# Designing a minibinder for an Arthrobacter STAS/SEC14 domain protein

The target is a STAS/SEC14 domain-containing protein from Arthrobacter.

Target sequence: MEDFVLERVAATIEIRWRPGVVIGPAELDVLANTLTHVPGWTAVPILIHLGLIRHITLPARTALLQYRHLGPIGLVGNDPVDRVIAAFITQSRSRTRYFEDVTDAQAWLASVGDPAPAPVPEQRPVPVR

Starting binder sequence: SKEDQELIPETLVAAFETIDLINYYEAKKAAGDGGARAVLKTLRKRLRELVRILRTLIARRQNQ

Structure prediction before any mutation:
């Protein structure tokens, strides 16, 4: 039985957790393994639906602080537990932002995936074709 | 600010401890503990207060 559903929606990966889930290290390991099968998973824009998560254990929170996702992470929720989890994830090394409206989250993820007006140093190899 | 940077982690610790207590007393309520409802009401009020504090601290950090 899956603790989450992972789905590609346009250029974004959307993750929805099972209602009432307690996220521990095992749950994070399953998610991480699933993500590694997505092309470009280290930088893909991610939208996480926080609704109905019961808790994230201390070891899982410790692991989340150590991970830096190269792409943006949007967080969508609406209750106090969601807001605590979002506030915590925003302290991580990952570029994260919390929303209470899915459309706003999707719009932000689309805008950040497009090169921002602020200059970004070009460090990618130049394609040869 | 520097104070906000230090308060955010401390407030998060308190919030997660409150969530732990909520989960503990939800289990006691489901097992028929007659006192759990009143404790849960207090804990959920505290969690909402901690969320308001977190929102304020995070908003201040983003503005400066």

All structures and binding effects described here are computed predictions, not laboratory measurements.

Mutant 1 changes the binder's F to R at position 16, D to I at 20 and I to R at 58. F16 rests against target R61, V84, I85 and F88, D20 hydrogen-bonds to target H55, and I58 touches target A87. The mutant scores far below the start, which remains the working design. No reliable binding pose emerges, possibly because two charges land on largely nonpolar surface.

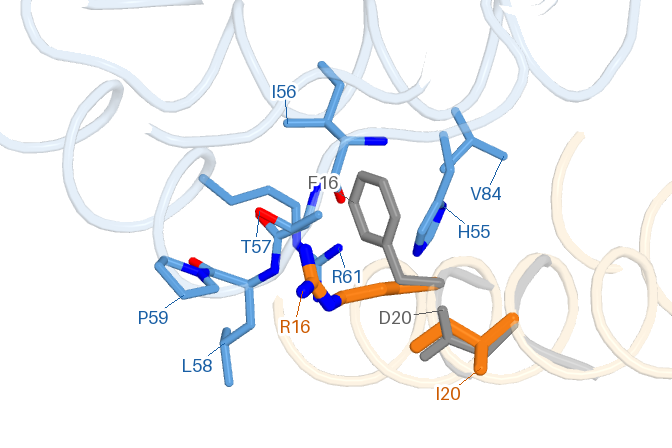
F to R at position 16 and D to I at 20, overlaid on the earlier pose near target H55, R61 and V84, with old side chains gray, new ones orange and target residues blue. In every panel, a dashed line is a polar contact in that particular model; the text counts only contacts that most of the models share.

Mutant 2 carries L to N at position 12, D to L at 20 and I to T at 58. The original residues meet target A87 and F88, H55, and A87, respectively. The calculation strongly disfavors this set and cannot place the binder with confidence. Polar side chains probably cover the target's A87 and F88 poorly.

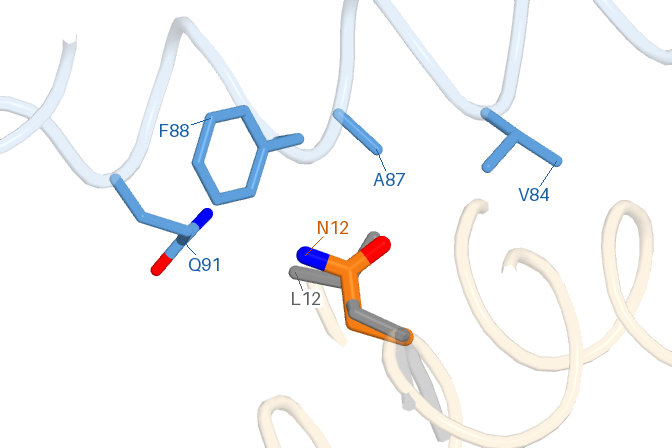
L to N at position 12, overlaid on the earlier pose beside target A87 and F88.

Mutant 3 combines I to M at position 8, I to V at 58 and R to K at 61. Binder I8 touches target Q91, binder R61 hydrogen-bonds to it, and I58 sits on target A87. This mutant scores above the start and becomes the working design. M8 and V58 keep the same partners, K61 grazes target T90 and Q91, and binder L54 now reaches target V84. The second helix may settle more snugly, though no single change can take the credit.

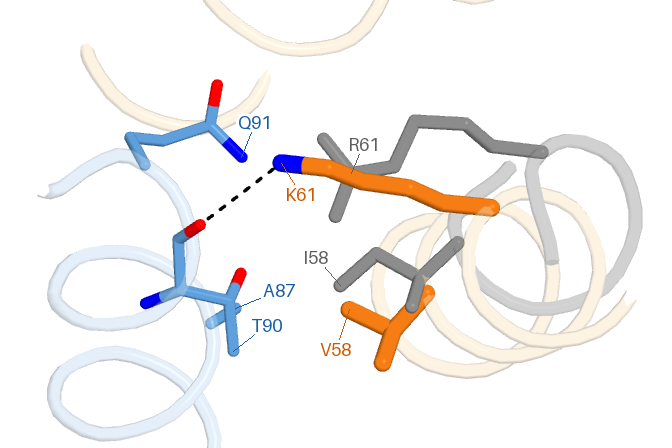
I to V at position 58 and R to K at 61, with target A87, T90 and Q91.

Mutant 4 has F to N at position 16, D to I at 20 and R to Q at 55. F16 lies against target R61, V84 and F88, D20 bonds to target H55, and R55 sits beside the like-charged target R83. It scores far below the working design, with no dependable pose. Losing the aromatic ring may outweigh any relief of charge repulsion.

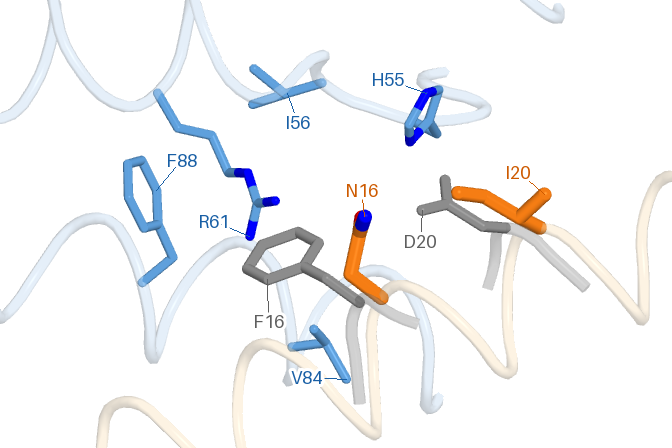
F to N at position 16 and D to I at 20, near target H55, R61, V84 and F88.

Mutant 5 pairs F to L at position 16 with L to F at 54. Both old residues touch target V84, with F16 also on target R61 and F88, and L54 on target A87. The swap is heavily disfavored, and its pose is uncertain. Overall composition is unchanged, which suggests that the placement of bulk matters.

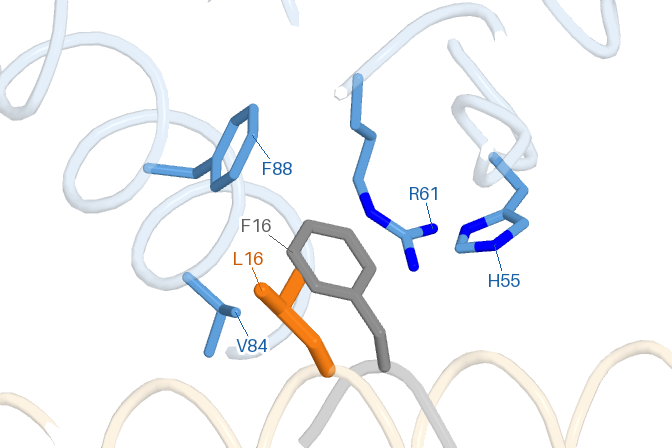
F to L at position 16, among target H55, R61, V84 and F88.

Mutant 6 changes K to E at position 61, where the lysine only brushes target T90 and Q91. It scores about level with the working design, so K61 stays. E61 hydrogen-bonds to target Q91, and binder N23 to the backbone of target R54. Such bonds may add little because water competes for the same groups.

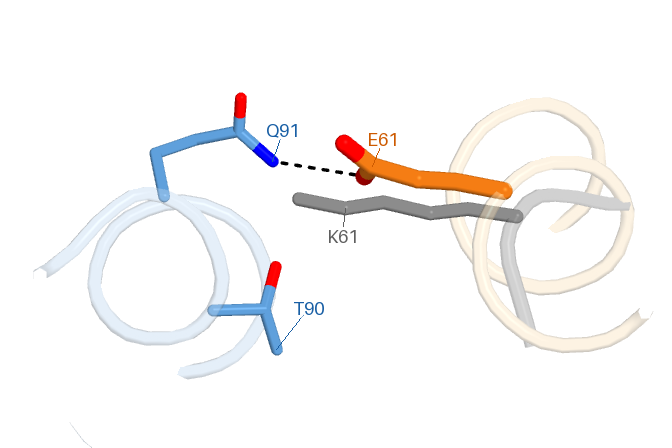
K to E at position 61, beside target T90 and Q91.

Mutant 7 makes one change, V to M at position 51, where valine nestles against target P80 and R83. The result falls far below the working design. The model finds no convincing pose, so the cause is unclear, but methionine may be too long for the space.

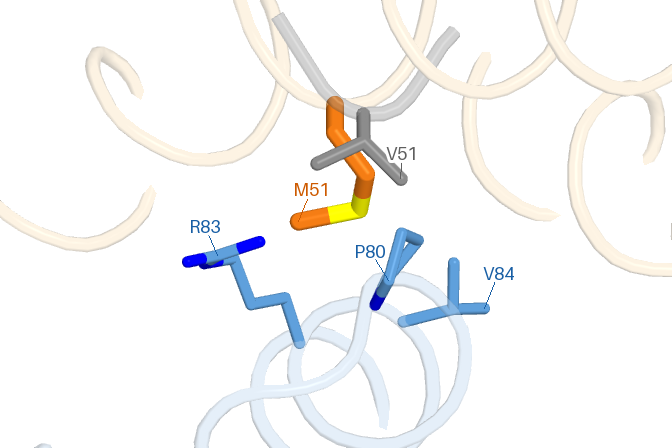
V to M at position 51, with target P80, R83 and V84.

Mutant 8 joins A to V at position 15 with F to D at 16. Both old side chains contact target V84, and F16 also meets target R61 and F88. The pair is strongly disfavored and has no trustworthy pose. Burying aspartate against nonpolar residues is probably costly, and valine may add crowding.

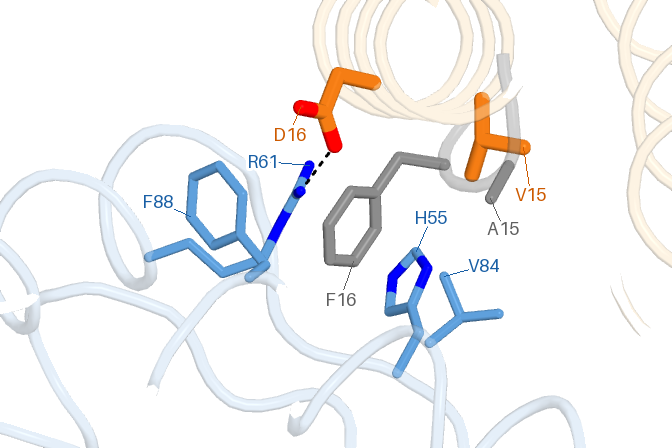
A to V at position 15 and F to D at 16, near target R61, V84 and F88.

Mutant 9 brings D to T at position 20 and R to D at 55. D20 hydrogen-bonds to target H55, while R55 presses against target R83. The calculation favors this mutant, and both changes enter the working design. T20 hardly reaches H55, but D55 forms a salt bridge with R83. Turning repulsion into attraction is the likely benefit, although the two changes are not tested separately.

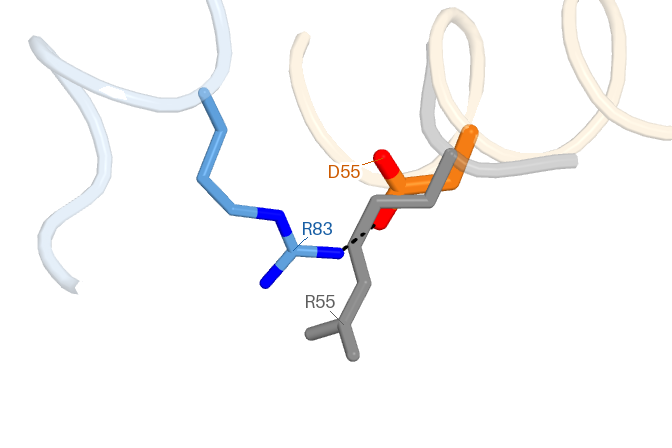
R to D at position 55, with target R83.

Mutant 10 changes I to L at position 19, which rests on target V81 and V84. It scores below the working design. L19 contacts target H55 and V81, and binder T20 gains a hydrogen bond to H55. The two side chains are isomers, so isoleucine's branching near the backbone may simply fit better.

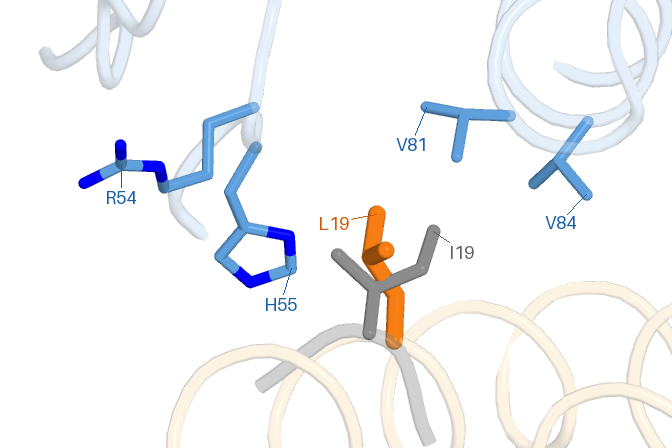
I to L at position 19, among target R54, H55, V81 and V84.

Mutant 11 has T to S at position 20, V to I at 51 and K to T at 61. V51 sits on target P80 and R83, while T20 skims target H55 and K61 skims target T90 and Q91. The combination is disfavored. S20 stays marginal, I51 adds contact with target V84, and T61 has no consistent partner. Extra bulk at 51 may again be unwelcome, though the other changes could contribute.

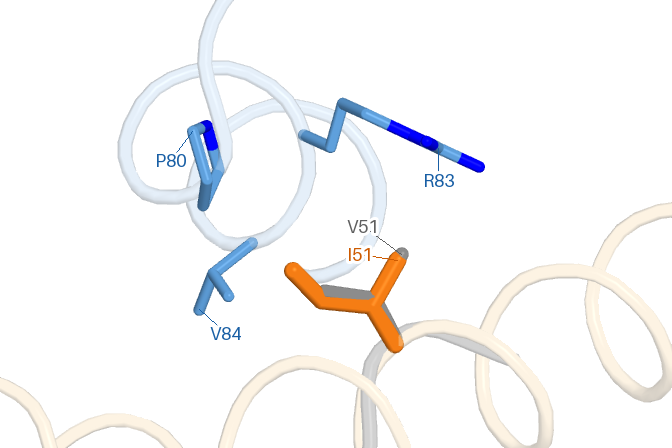
V to I at position 51 near target P80, R83 and V84, with the old binder overlaid on the new pose.

Mutant 12 carries L to M at position 12, L to R at 47 and D to S at 55. L12 covers target A87 and F88, L47 touches target P80, and D55 pairs with target R83. It scores far below the working design. M12 and R47 retain those partners and hydrogen bonds appear elsewhere, but S55 scarcely meets R83. The lost salt bridge and a charge against proline are plausible costs.

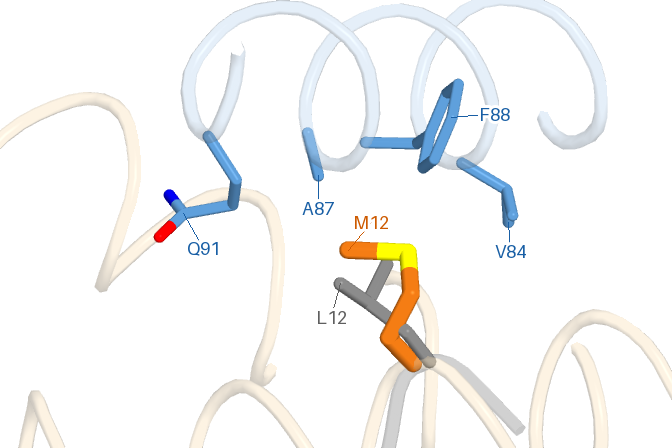
L to M at position 12, with target V84, A87, F88 and Q91.

Mutant 13 combines I to L at position 19 with T to L at 20. I19 lies on target V81 and V84, and T20 lightly touches target H55. The calculation disfavors the pair. L19 keeps both valine contacts this time, while binder L20 and F16 lean on H55. The contacts alone do not explain the drop.

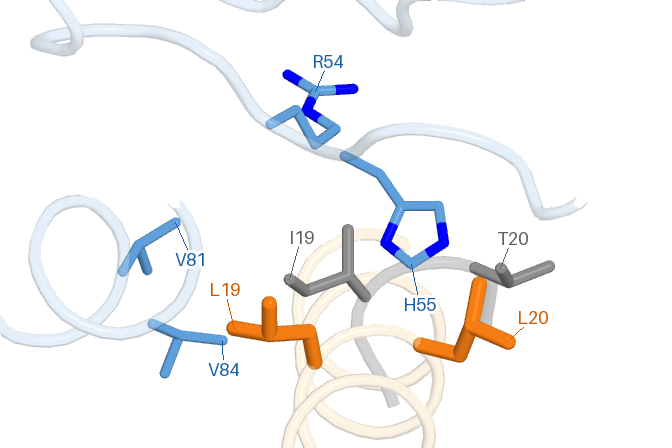
I to L at position 19 and T to L at 20, near target H55, V81 and V84.

Mutant 14 changes F to N at position 16 and D to M at 55. F16 contacts target R61, V84 and F88, and D55 holds the salt bridge to target R83. This one scores far below the working design. M55 lies along target R83 and Y98, but N16 only grazes target R61 and V84, and binder N23 loses target R54. The small, polar asparagine probably cannot fill the space left by the ring.

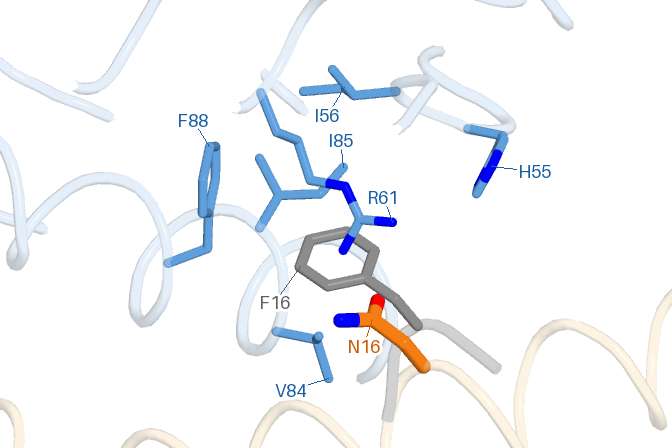
F to N at position 16, among target R61, V84, I85 and F88.

Mutant 15 makes D to M at position 55 alone, replacing the salt-bridge partner of target R83. It is favored and becomes the working design. M55 spans target R83 and Y98, while binder Q62 meets target R97 and hydrogen-bonds to the backbone of Y98. Reaching this strand appears to be worth more than the charge pair. The comparison also pins the previous mutant's drop on its change at 16.

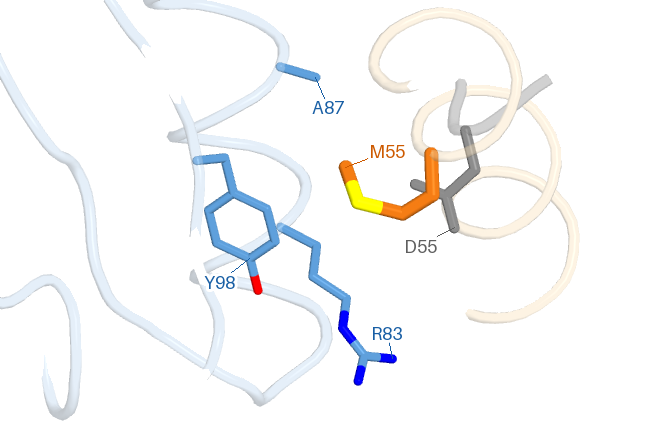
D to M at position 55, with target R83, A87 and Y98.

Mutant 16 pairs L to F at position 47 with L to M at 54. L47 touches target P80, and L54 covers target V84 and A87. The calculation strongly disfavors it. F47 spreads over target P80, V81 and V84, M54 keeps the same partners, and binder M8 gains target A87. These added contacts offer no clear explanation, though crowding is possible.

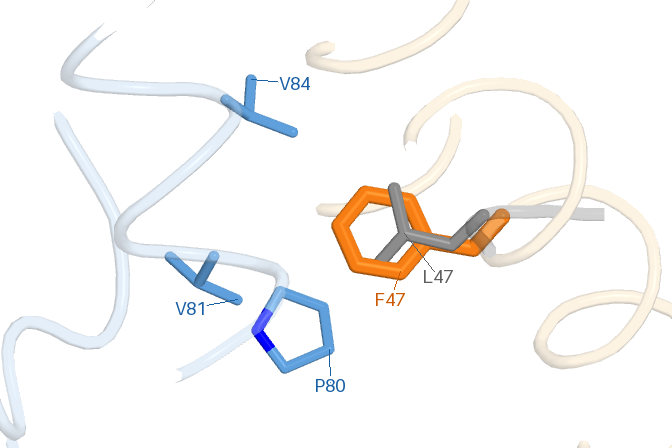
L to F at position 47, beside target P80, V81 and V84.

Mutant 17 changes V to A at position 58, which sits on target A87. It scores below the working design. A58 makes no lasting contact, and binder M55, K61 and Q62 lose interactions with target Y98, T90 and R97, respectively, although binder F16 and T20 gain some. Valine likely helps seat this end of the second helix.

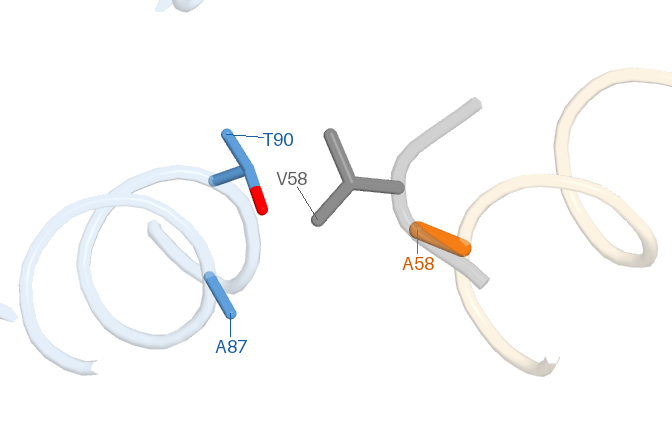
V to A at position 58, near target A87 and T90.

The best design overall is mutant 15, which scores far above the start and has a confidently predicted interface. It carries I to M at position 8, D to T at 20, R to M at 55, I to V at 58 and R to K at 61.

Final binder sequence: SKEDQELMPETLVAAFETITLINYYEAKKAAGDGGARAVLKTLRKRLRELVRILMTLVARKQNQ

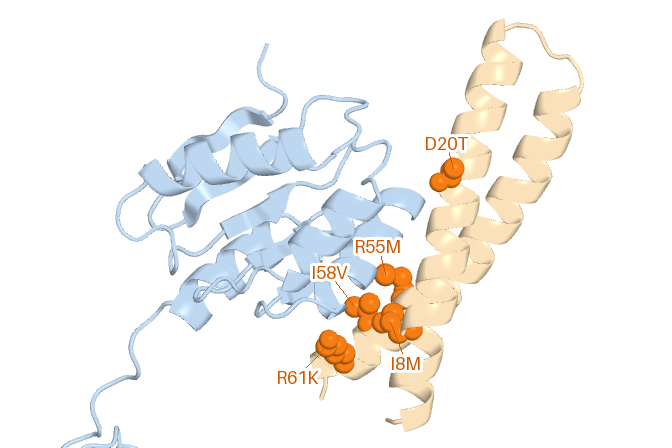
The final complex, with the target pale blue, the binder pale orange and side chains that differ from the start as orange spheres.

The predictions favor a binder whose two helices lay closely fitted nonpolar side chains over the target's helical surface from P80 to Q91. On the first helix, that means an aromatic F16 against target R61, V84 and F88, flanked by L12, A15 and I19. Every mutant lacking F16 scores far lower, though only asparagine's effect is isolated. On the second helix, the preferred set is L47, a compact V51, L54 and V58. At 55, methionine reaching target Y98 ranks above aspartate, and the like charge of arginine beside target R83 seems best avoided.

Binder position 61 accepts either charge, and extra hydrogen bonds at the edges do not reliably help. The calculation disfavors lengthening V51, shrinking V58 to alanine or reshaping I19 to leucine, as well as combinations that put polar groups or new aromatic rings into the nonpolar core of the interface.